Client: My target is ribosomal RNA small subunit methyltransferase D from Gammaproteobacteria: MRQKRQTSASGDYRIIGGQWRGRRLPVADSPGLRPTTDRVRETLFNWLQWDITDARVLDLFAGSGSLGFEAASRGAAQVTLIEAVKSVSKQLQNNVTLLSSENIDVITHNALDWLQTQSAEAYDIVFIDPPFREGLADKTLKLLDEGKWLAADNQVYLETEKEWPLKLPANWRVTKEKTHGQVCFRLLTKDIA

My starting design is a 63-residue minibinder: MTRKEIILRLLQEDFLKRIAQVESLEELEDAYDKMSRKAKRKGNEKLLKFVEEEYEKAKKKYQ

Predicted structure:
């Protein structure tokens, strides 16, 4: 007889703050899909506490949606979730419906391809939490830098493996940084003048 | 209350909390600059007026 085990990263997660604090959201059963931990989300949203209200937010590698849904819960004006895997994006859409949200858009698309087709408004906050060790951090930063994706007062969250060499485009700088285990969490800004 | 009214209230509360935590005129100026730019970018005239009024009140503590 197999006993049900308490939670894994692939099961669900809890919204930490804002209007949906305490709500639990299902995560699609997809290889390698893990929500950002509560500790990381608490740190990130403390860093963003003066930036999140009424912000336009882009979550480029949405996955479980743990960052994007947290932003929406805390008062973001609009959140766009980009997710390439159809089953994962379907779960994200189901979660939007579960929360009765009117300001979260789920887009099934490859993030890098989507960044090359952009014609929309700039974002105040961008989350970059890609699969590690595939060069996606570098490619994403390049596309954000070259495009008109960022508002003048912007915050860009980047999560990488610890060994990622810190190579930023010109006029970008690190404003917050923390390493926990094998992961480095950074808040960046591009100086647009 | 409408969503716009709720957001305005939240932004006003954010500004008040932020300026209550400043420890210098430089930090106060930074808080003012950031929130006033947000208000201008969004066309939020009520927020801009509120921010200017509260900034002038808070600035007096450094005179």
């Amino acid at each position: 007889m197999r006993q049900k085990r308490q939670t894994s990263a692939s099961g669900d997660y809890r919204i930490i703050g804002g209007q949906w604090r305490g709500r639990r959201l299902p995560v699609a059963d997809s290889p390698g899909l893990r929500p950002t931990t509560d500790r990381v989300r608490e740190t990130l949203f403390n860093w963003l506490q003066w930036d999140i209200t009424d912000a336009r937010v882009l979550d480029l590698f949405a996955g479980s949606g743990s960052l994007g849904f947290e932003a929406a819960s805390r008062g973001a004006a609009q959140v766009t979730l980009i997710e390439a895997v159809k089953s994962v994006s379907k779960q994200l859409q189901n979660n939007v419906t579960l929360l009765s949200s009117e300001n979260i858009d789920v887009i099934t698309h490859n993030a890098l391809d989507w960044l090359q087709t952009q014609s929309a408004e700039a974002y105040d906050i961008v989350f970059i939490d890609p699969p590690f060790r595939e060069g996606l951090a570098d490619k994403t930063l390049k596309l954000l830098d070259e495009g008109k994706w960022l508002a003048a007062d912007n915050q860009v969250y980047l999560e990488t493996e610890k060994e990622w060499p810190l190579k930023l485009p010109a006029n970008w700088r690190v404003t917050k940084e923390k390493t926990h285990g094998q992961v480095c969490f950074r808040l960046l800004t591009k100086d647009i003048a | 209350m409408t969503r716009k009214e709720i957001i305005l209230r939240l932004l006003q509360e954010d500004f008040l909390k932020r300026i209550a935590q400043v420890e210098s005129l430089e930090e106060l100026e930074d808080a003012y600059d950031k929130m006033s730019r947000k208000a201008k970018r969004k066309g939020n005239e009520k927020l801009l007026k509120f921010v200017e009024e509260e900034y002038e009140k808070a600035k007096k503590k450094y005179q």

Where does it sit?

Consultant: Its first two helices lie against the target's helical Trp50 and Asp51 and the adjoining loop residues Thr53 and Asp54. Other target loops supply Gln19, Gly75 to Ala77, Asp124 and Asp153. All structures here are computed models, and the binding outcomes are predicted from them, not measured.

Client: Binder Lys38, in helix 2, hydrogen-bonds to the backbone of target Thr53. Does p.Lys38Ser improve binding, or is it a liability?

Consultant: It's a large predicted liability, and the binder has no reliable placement. Serine is probably too short to reach that backbone.

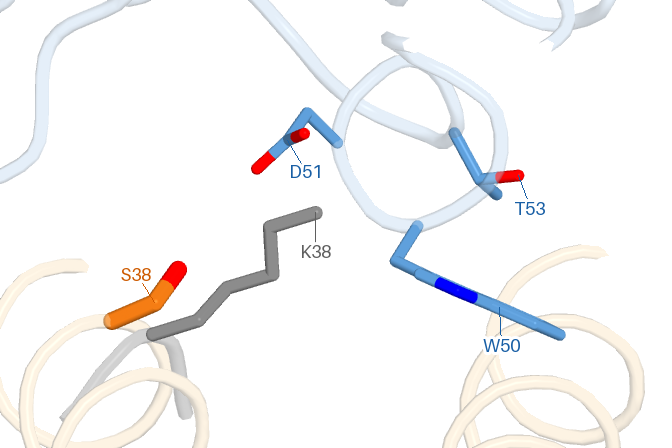
Position 38 in p.Lys38Ser, with the old side chain gray, the new one orange, and target Trp50, Asp51 and Thr53 blue. Dashes in these pictures mark polar contacts in a single prediction; a bond that most other predictions lack is treated as absent in the text.

Client: In binder helix 1, Ile7 rests against target Asp54 and Asp14 hydrogen-bonds to Thr53. Would it bind better or worse after p.Ile7Tyr/p.Asp14Tyr?

Consultant: Far worse, the prediction says, with no dependable pose. Either ring might crowd the target loop.

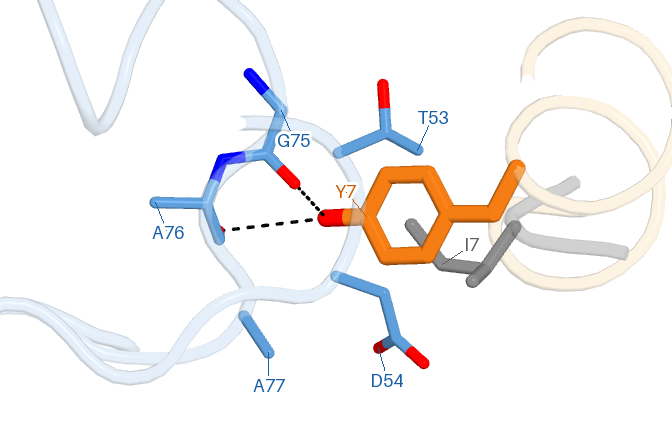
p.Ile7Tyr beside target Thr53, Asp54 and Gly75 to Ala77.

Client: Binder Leu10 grazes target Thr53, which Asp14 and Lys38 hydrogen-bond to. Does p.Leu10Ile/p.Asp14Tyr/p.Lys38Ala make it bind better?

Consultant: No, predicted binding falls sharply and the placement is uncertain. Disturbing both hydrogen-bonding partners of Thr53 is a plausible cause.

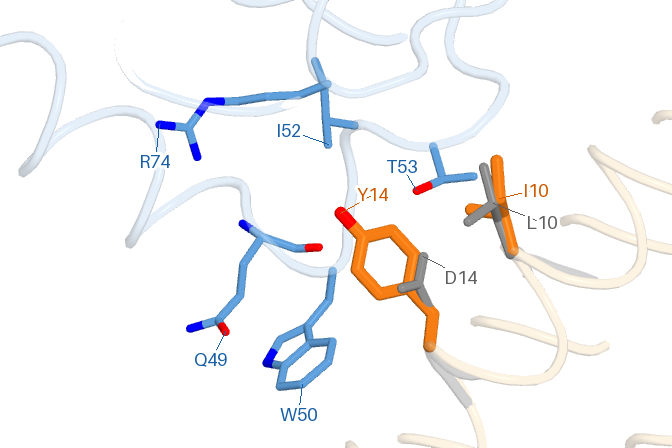
p.Asp14Tyr and p.Leu10Ile, laid onto the baseline pose, near target Trp50, Thr53 and Arg74.

Client: At those same two hydrogen-bonding positions, is p.Asp14Asn/p.Lys38Leu an improvement or a liability?

Consultant: A large liability in the model. Asn14 keeps its bond, but Leu38 finds no lasting contact, and binder Lys42 switches its salt bridge from target Asp124 to Asp54. I suspect leucine, which has no side-chain donor, though this step doesn't isolate it.

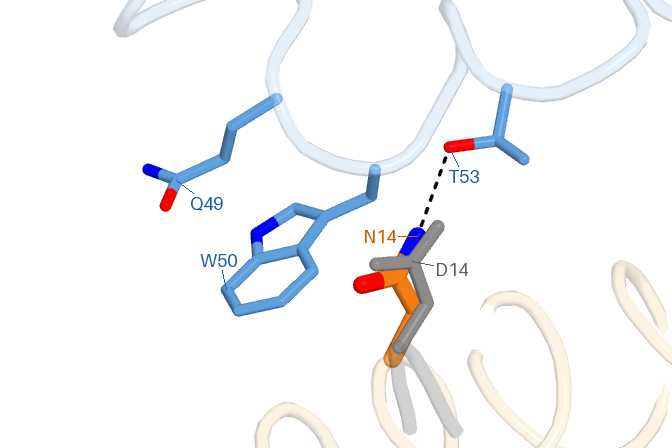
p.Asp14Asn beside target Gln49, Trp50 and Thr53.

Client: And with p.Asp14Glu/p.Lys38Gly replacing those Thr53 partners, better or worse?

Consultant: Far worse, apparently, and no modelled pose is trustworthy. Glycine removes the lysine's reach and may loosen the helix, while glutamate could overshoot Thr53.

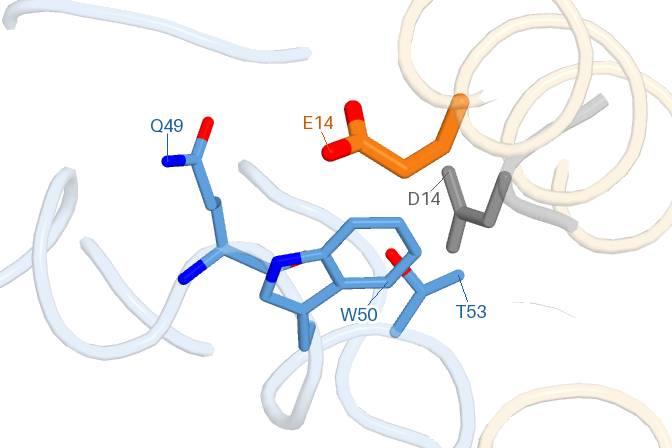
p.Asp14Glu beside target Gln49, Trp50 and Thr53.

Client: Binder Arg3 brushes target Ala76, Ala77 and Asn103, Arg18 lies against Trp50, and Arg37 forms a salt bridge with Asp153. Does p.Arg3Leu/p.Arg18Phe/p.Arg37Lys increase binding?

Consultant: No, it's predicted to bind far worse, without a settled pose. Lysine keeps the charge but may bridge Asp153 less well than arginine; the three effects can't be separated.

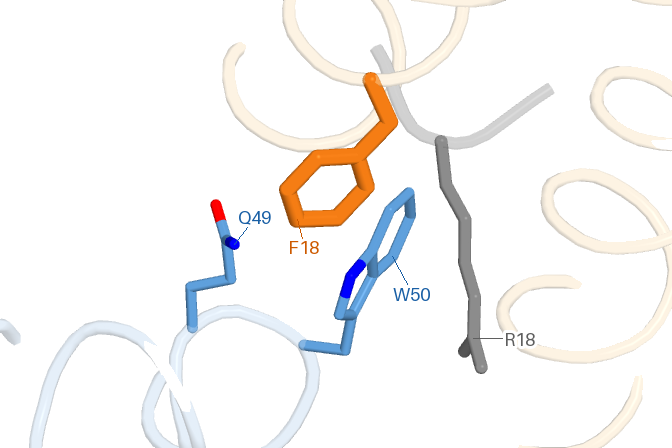
p.Arg18Phe beside target Gln49 and Trp50.

Client: Binder Leu11 sits against target Thr53 and Asp54. Does p.Leu11Phe help or hurt?

Consultant: It's a predicted liability. Phe11 touches both residues, but binder Lys38 trades the Thr53 backbone for that of Trp50, and Lys42 loses Asp124. The larger ring may shift the binder on the loop.

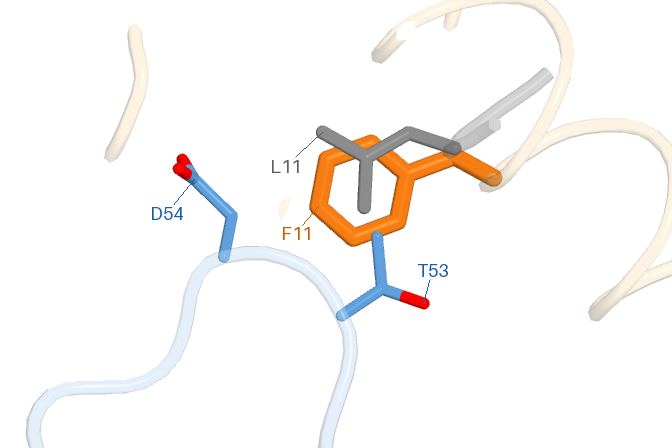
p.Leu11Phe beside target Thr53 and Asp54.

Client: Leu11 contacts that loop, and binder Arg41 forms a salt bridge with target Asp124. Better or worse after p.Leu11Met/p.Arg41Asn?

Consultant: Worse, by prediction. Met11 retains only Thr53, Asn41 has no stable partner, and Lys42 turns to Asp54. Leaving Asp124 unpaired may be the cost.

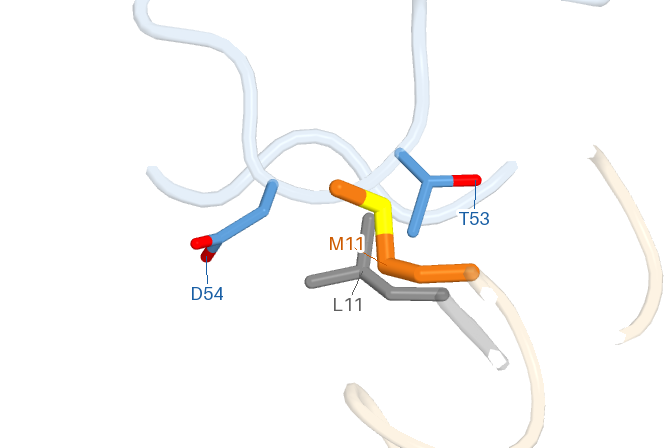
p.Leu11Met beside target Thr53 and Asp54.

Client: Ile7 meets target Asp54, Lys38 the Thr53 backbone, and Arg41 Asp124. Does p.Ile7Asn/p.Lys38Arg/p.Arg41Ser strengthen binding?

Consultant: No, modelled binding drops. Asn7 adds a hydrogen bond to Asp54 and Arg38 bonds to the Asp51 and Thr53 backbones, while Ser41 loses contact. These contacts don't clearly explain the drop.

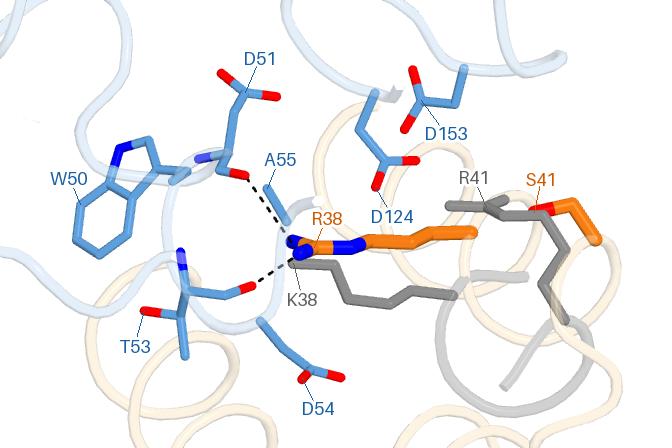
p.Lys38Arg and p.Arg41Ser among target Asp51, Thr53, Asp124 and Asp153.

Client: Binder Lys17 and Gln21 lean on target Trp50, and Arg41 pairs with Asp124. Is p.Lys17Met/p.Gln21Met/p.Arg41Val a gain or a liability?

Consultant: A predicted liability. Both methionines still meet Trp50, but Val41 is disengaged and Lys42 moves to Asp54. Again, the unpaired Asp124 may matter.

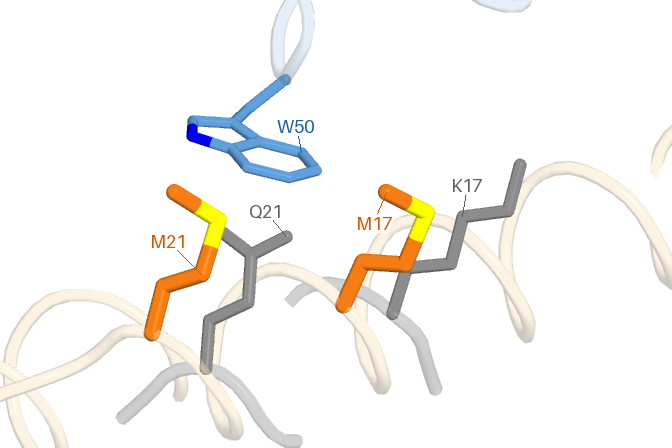
p.Lys17Met and p.Gln21Met around target Trp50.

Client: Take Asp14 alone, with its hydrogen bond to target Thr53. Better or worse after p.Asp14Met?

Consultant: Worse, the model suggests. Met14 lies against Trp50 instead, while Leu11 loses Asp54 and Lys42 loses Asp124. The short polar side chain seems to help position the binder.

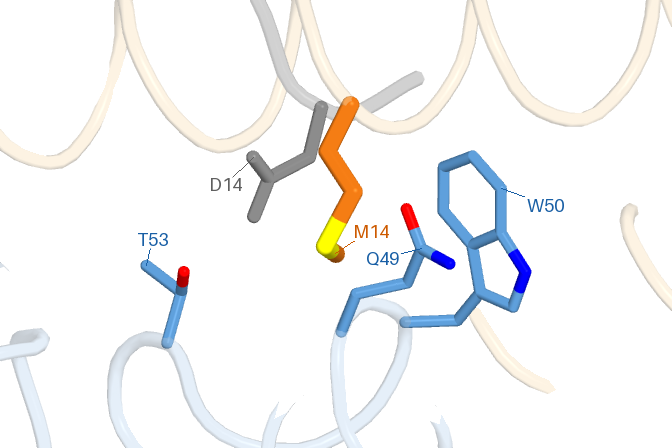
p.Asp14Met beside target Gln49, Trp50 and Thr53.

Client: Leu11 touches target Thr53 and Asp54, and Arg18 touches Trp50. Does p.Leu11His/p.Arg18Trp raise binding?

Consultant: No, it's expected to bind worse. Trp18 keeps Trp50, but His11 holds only Thr53, Lys38 leaves the Thr53 backbone for Trp50's, and Lys42 swaps Asp124 for Asp54. The resemblance to Phe11 suggests a ring fits poorly at 11.

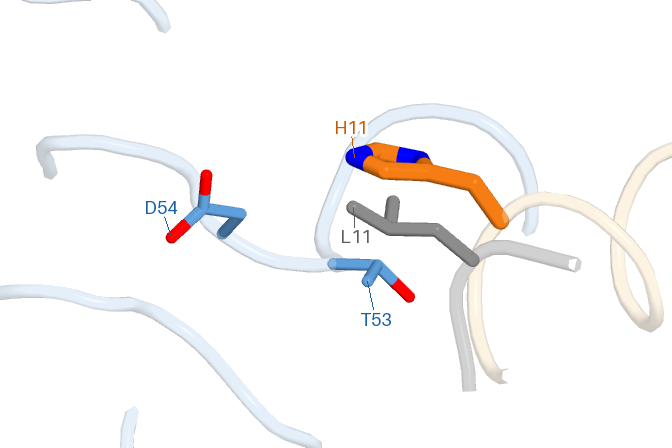
p.Leu11His beside target Thr53 and Asp54.

Client: With Arg18 on target Trp50 and Arg41 bridging Asp124, does p.Arg18Trp/p.Arg41Ala improve binding, or is it a liability?

Consultant: It improves predicted binding and becomes the baseline. Trp18 lies against Trp50, binder Lys34 gains a salt bridge to Asp51, and Lys38 adds the Trp50 backbone. Ala41 has no lasting contact, but Lys42 keeps Asp124, so Arg41 is dispensable here. Indole against indole plausibly helps, though neither substitution is isolated.

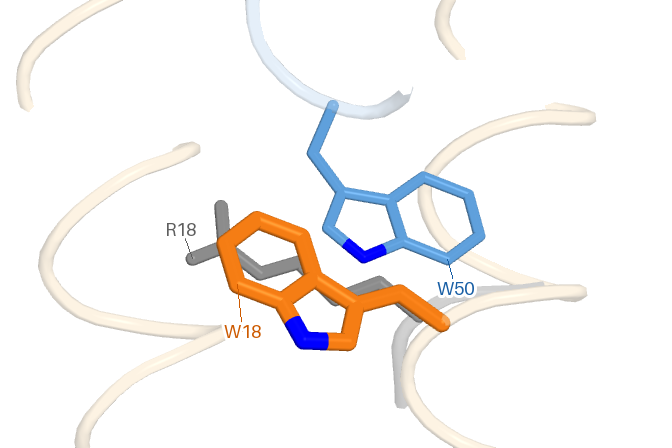
p.Arg18Trp beside target Trp50.

Client: Binder Ile6, in helix 1, has no consistent target contact. Better or worse after p.Ile6Tyr?

Consultant: Better, by prediction, so it joins the baseline. Tyr6 only skims target Gln19, while Leu10 settles on Thr53 and Leu11 regains Asp54. The benefit may come indirectly, from how helix 1 sits.

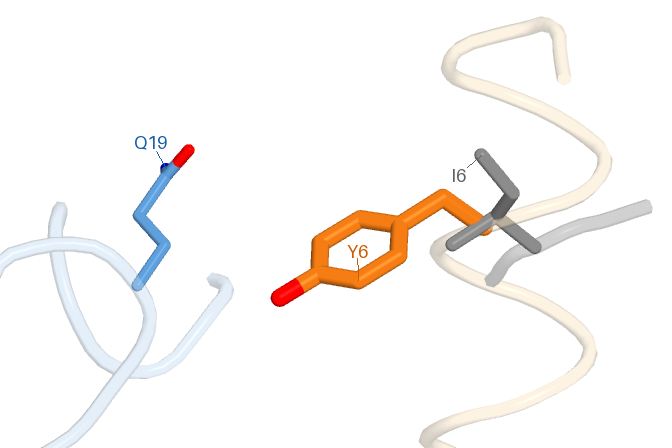
p.Ile6Tyr near target Gln19.

Client: Ile7 now touches target Asp54 and Gly75, Trp18 touches Trp50, and Arg37 bridges Asp153. Does p.Ile7Ala/p.Trp18Tyr/p.Arg37Glu make it bind better?

Consultant: No, predicted binding is far worse, with no credible pose. Glu37 would put a negative charge near Asp153, and alanine offers less packing surface; either could contribute.

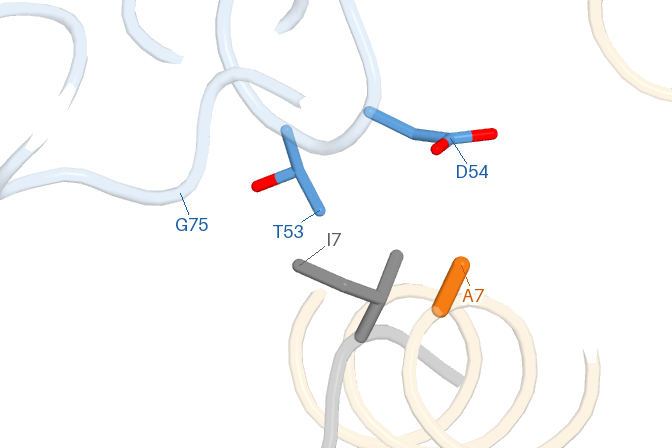
p.Ile7Ala beside target Thr53, Asp54 and Gly75.

Client: Arg3 now hydrogen-bonds to the target Ala76 backbone, Leu11 contacts Thr53 and Asp54, and Glu45, in binder helix 3, has no regular partner. Is p.Arg3Gln/p.Leu11Ser/p.Glu45Pro a help or a liability?

Consultant: It improves modelled binding, and all three enter the baseline. Gln3 bonds to the Ala77 backbone, Ser11 just brushes Thr53, and Pro45 stays unengaged. Ile7 gains Ala77 and Lys42 nestles against Asp54. A smaller residue 11 may allow a closer fit, but the credit can't be divided.

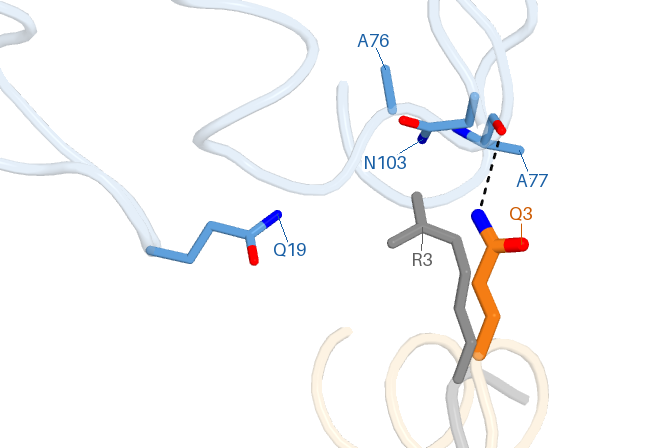
p.Arg3Gln near target Gln19, Ala76, Ala77 and Asn103.

Client: Leu10 rests on target Thr53, Arg37 bridges Asp153, and Lys42 holds both the Asp54 backbone and Asp124. Better or worse after p.Leu10Phe/p.Arg37Tyr/p.Lys42Trp?

Consultant: Far worse in the prediction, with no clear placement. Neutral rings can't replace those salt bridges, and their bulk may also interfere.

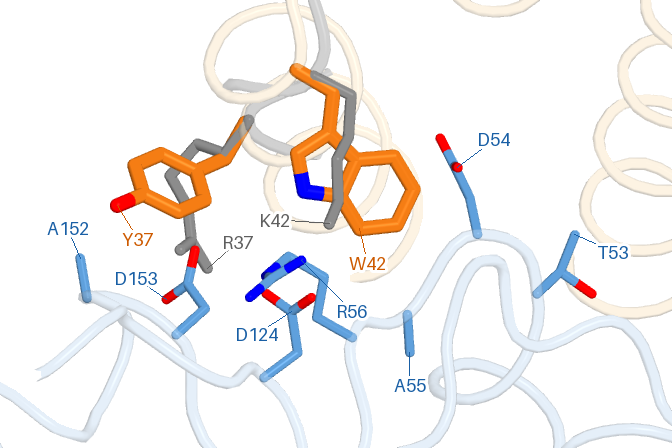
p.Lys42Trp and p.Arg37Tyr, laid onto the baseline pose, near target Asp54, Asp124 and Asp153.

Client: Trp18 lies against target Trp50. Does p.Trp18Met make it bind better?

Consultant: No, predicted binding stays about the same, and the baseline keeps Trp18. Met18 still meets Trp50, and Lys34 now touches it too. A sizeable nonpolar side chain seems sufficient, aromatic or not.

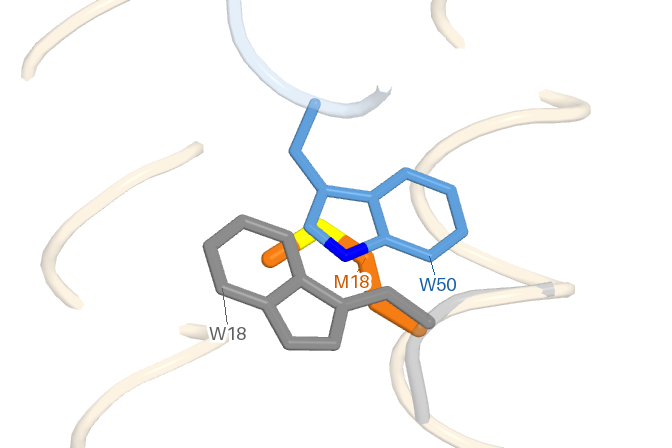
p.Trp18Met beside target Trp50.

Client: Which design comes out best?

Consultant: The one carrying p.Arg3Gln/p.Ile6Tyr/p.Leu11Ser/p.Arg18Trp/p.Arg41Ala/p.Glu45Pro, predicted to bind far better than the start, with a confidently modelled interface: MTQKEYILRLSQEDFLKWIAQVESLEELEDAYDKMSRKAKAKGNPKLLKFVEEEYEKAKKKYQ

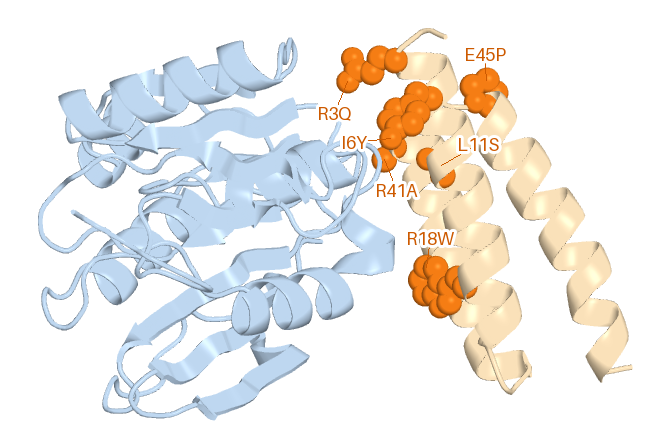
The final complex, target pale blue and binder pale orange, with side chains that differ from the start as orange spheres.

Client: So what does this target want from a binder?

Consultant: The predictions favor covering target Trp50 with tryptophan or methionine at binder position 18, flanked by Lys17 and Gln21. Along the Trp50 to Asp54 stretch, they favor a short hydrogen-bonding side chain at 14 and a long donor, lysine, at 38 to reach the backbone. Positive Lys34, Arg37 and Lys42 complement target Asp51, Asp153 and Asp124. Aliphatic Ile7 and Leu10 supply packing, Gln3 reaches the Ala77 backbone, and tyrosine is favored at the peripheral position 6.

Positions 11 and 41 can be small, at least in the combinations seen. The predictions argue against rings at 11, a short or nonpolar residue at 38, losing the hydrogen bond at 14 and, less certainly because other substitutions accompany them, replacing Arg37 or Lys42.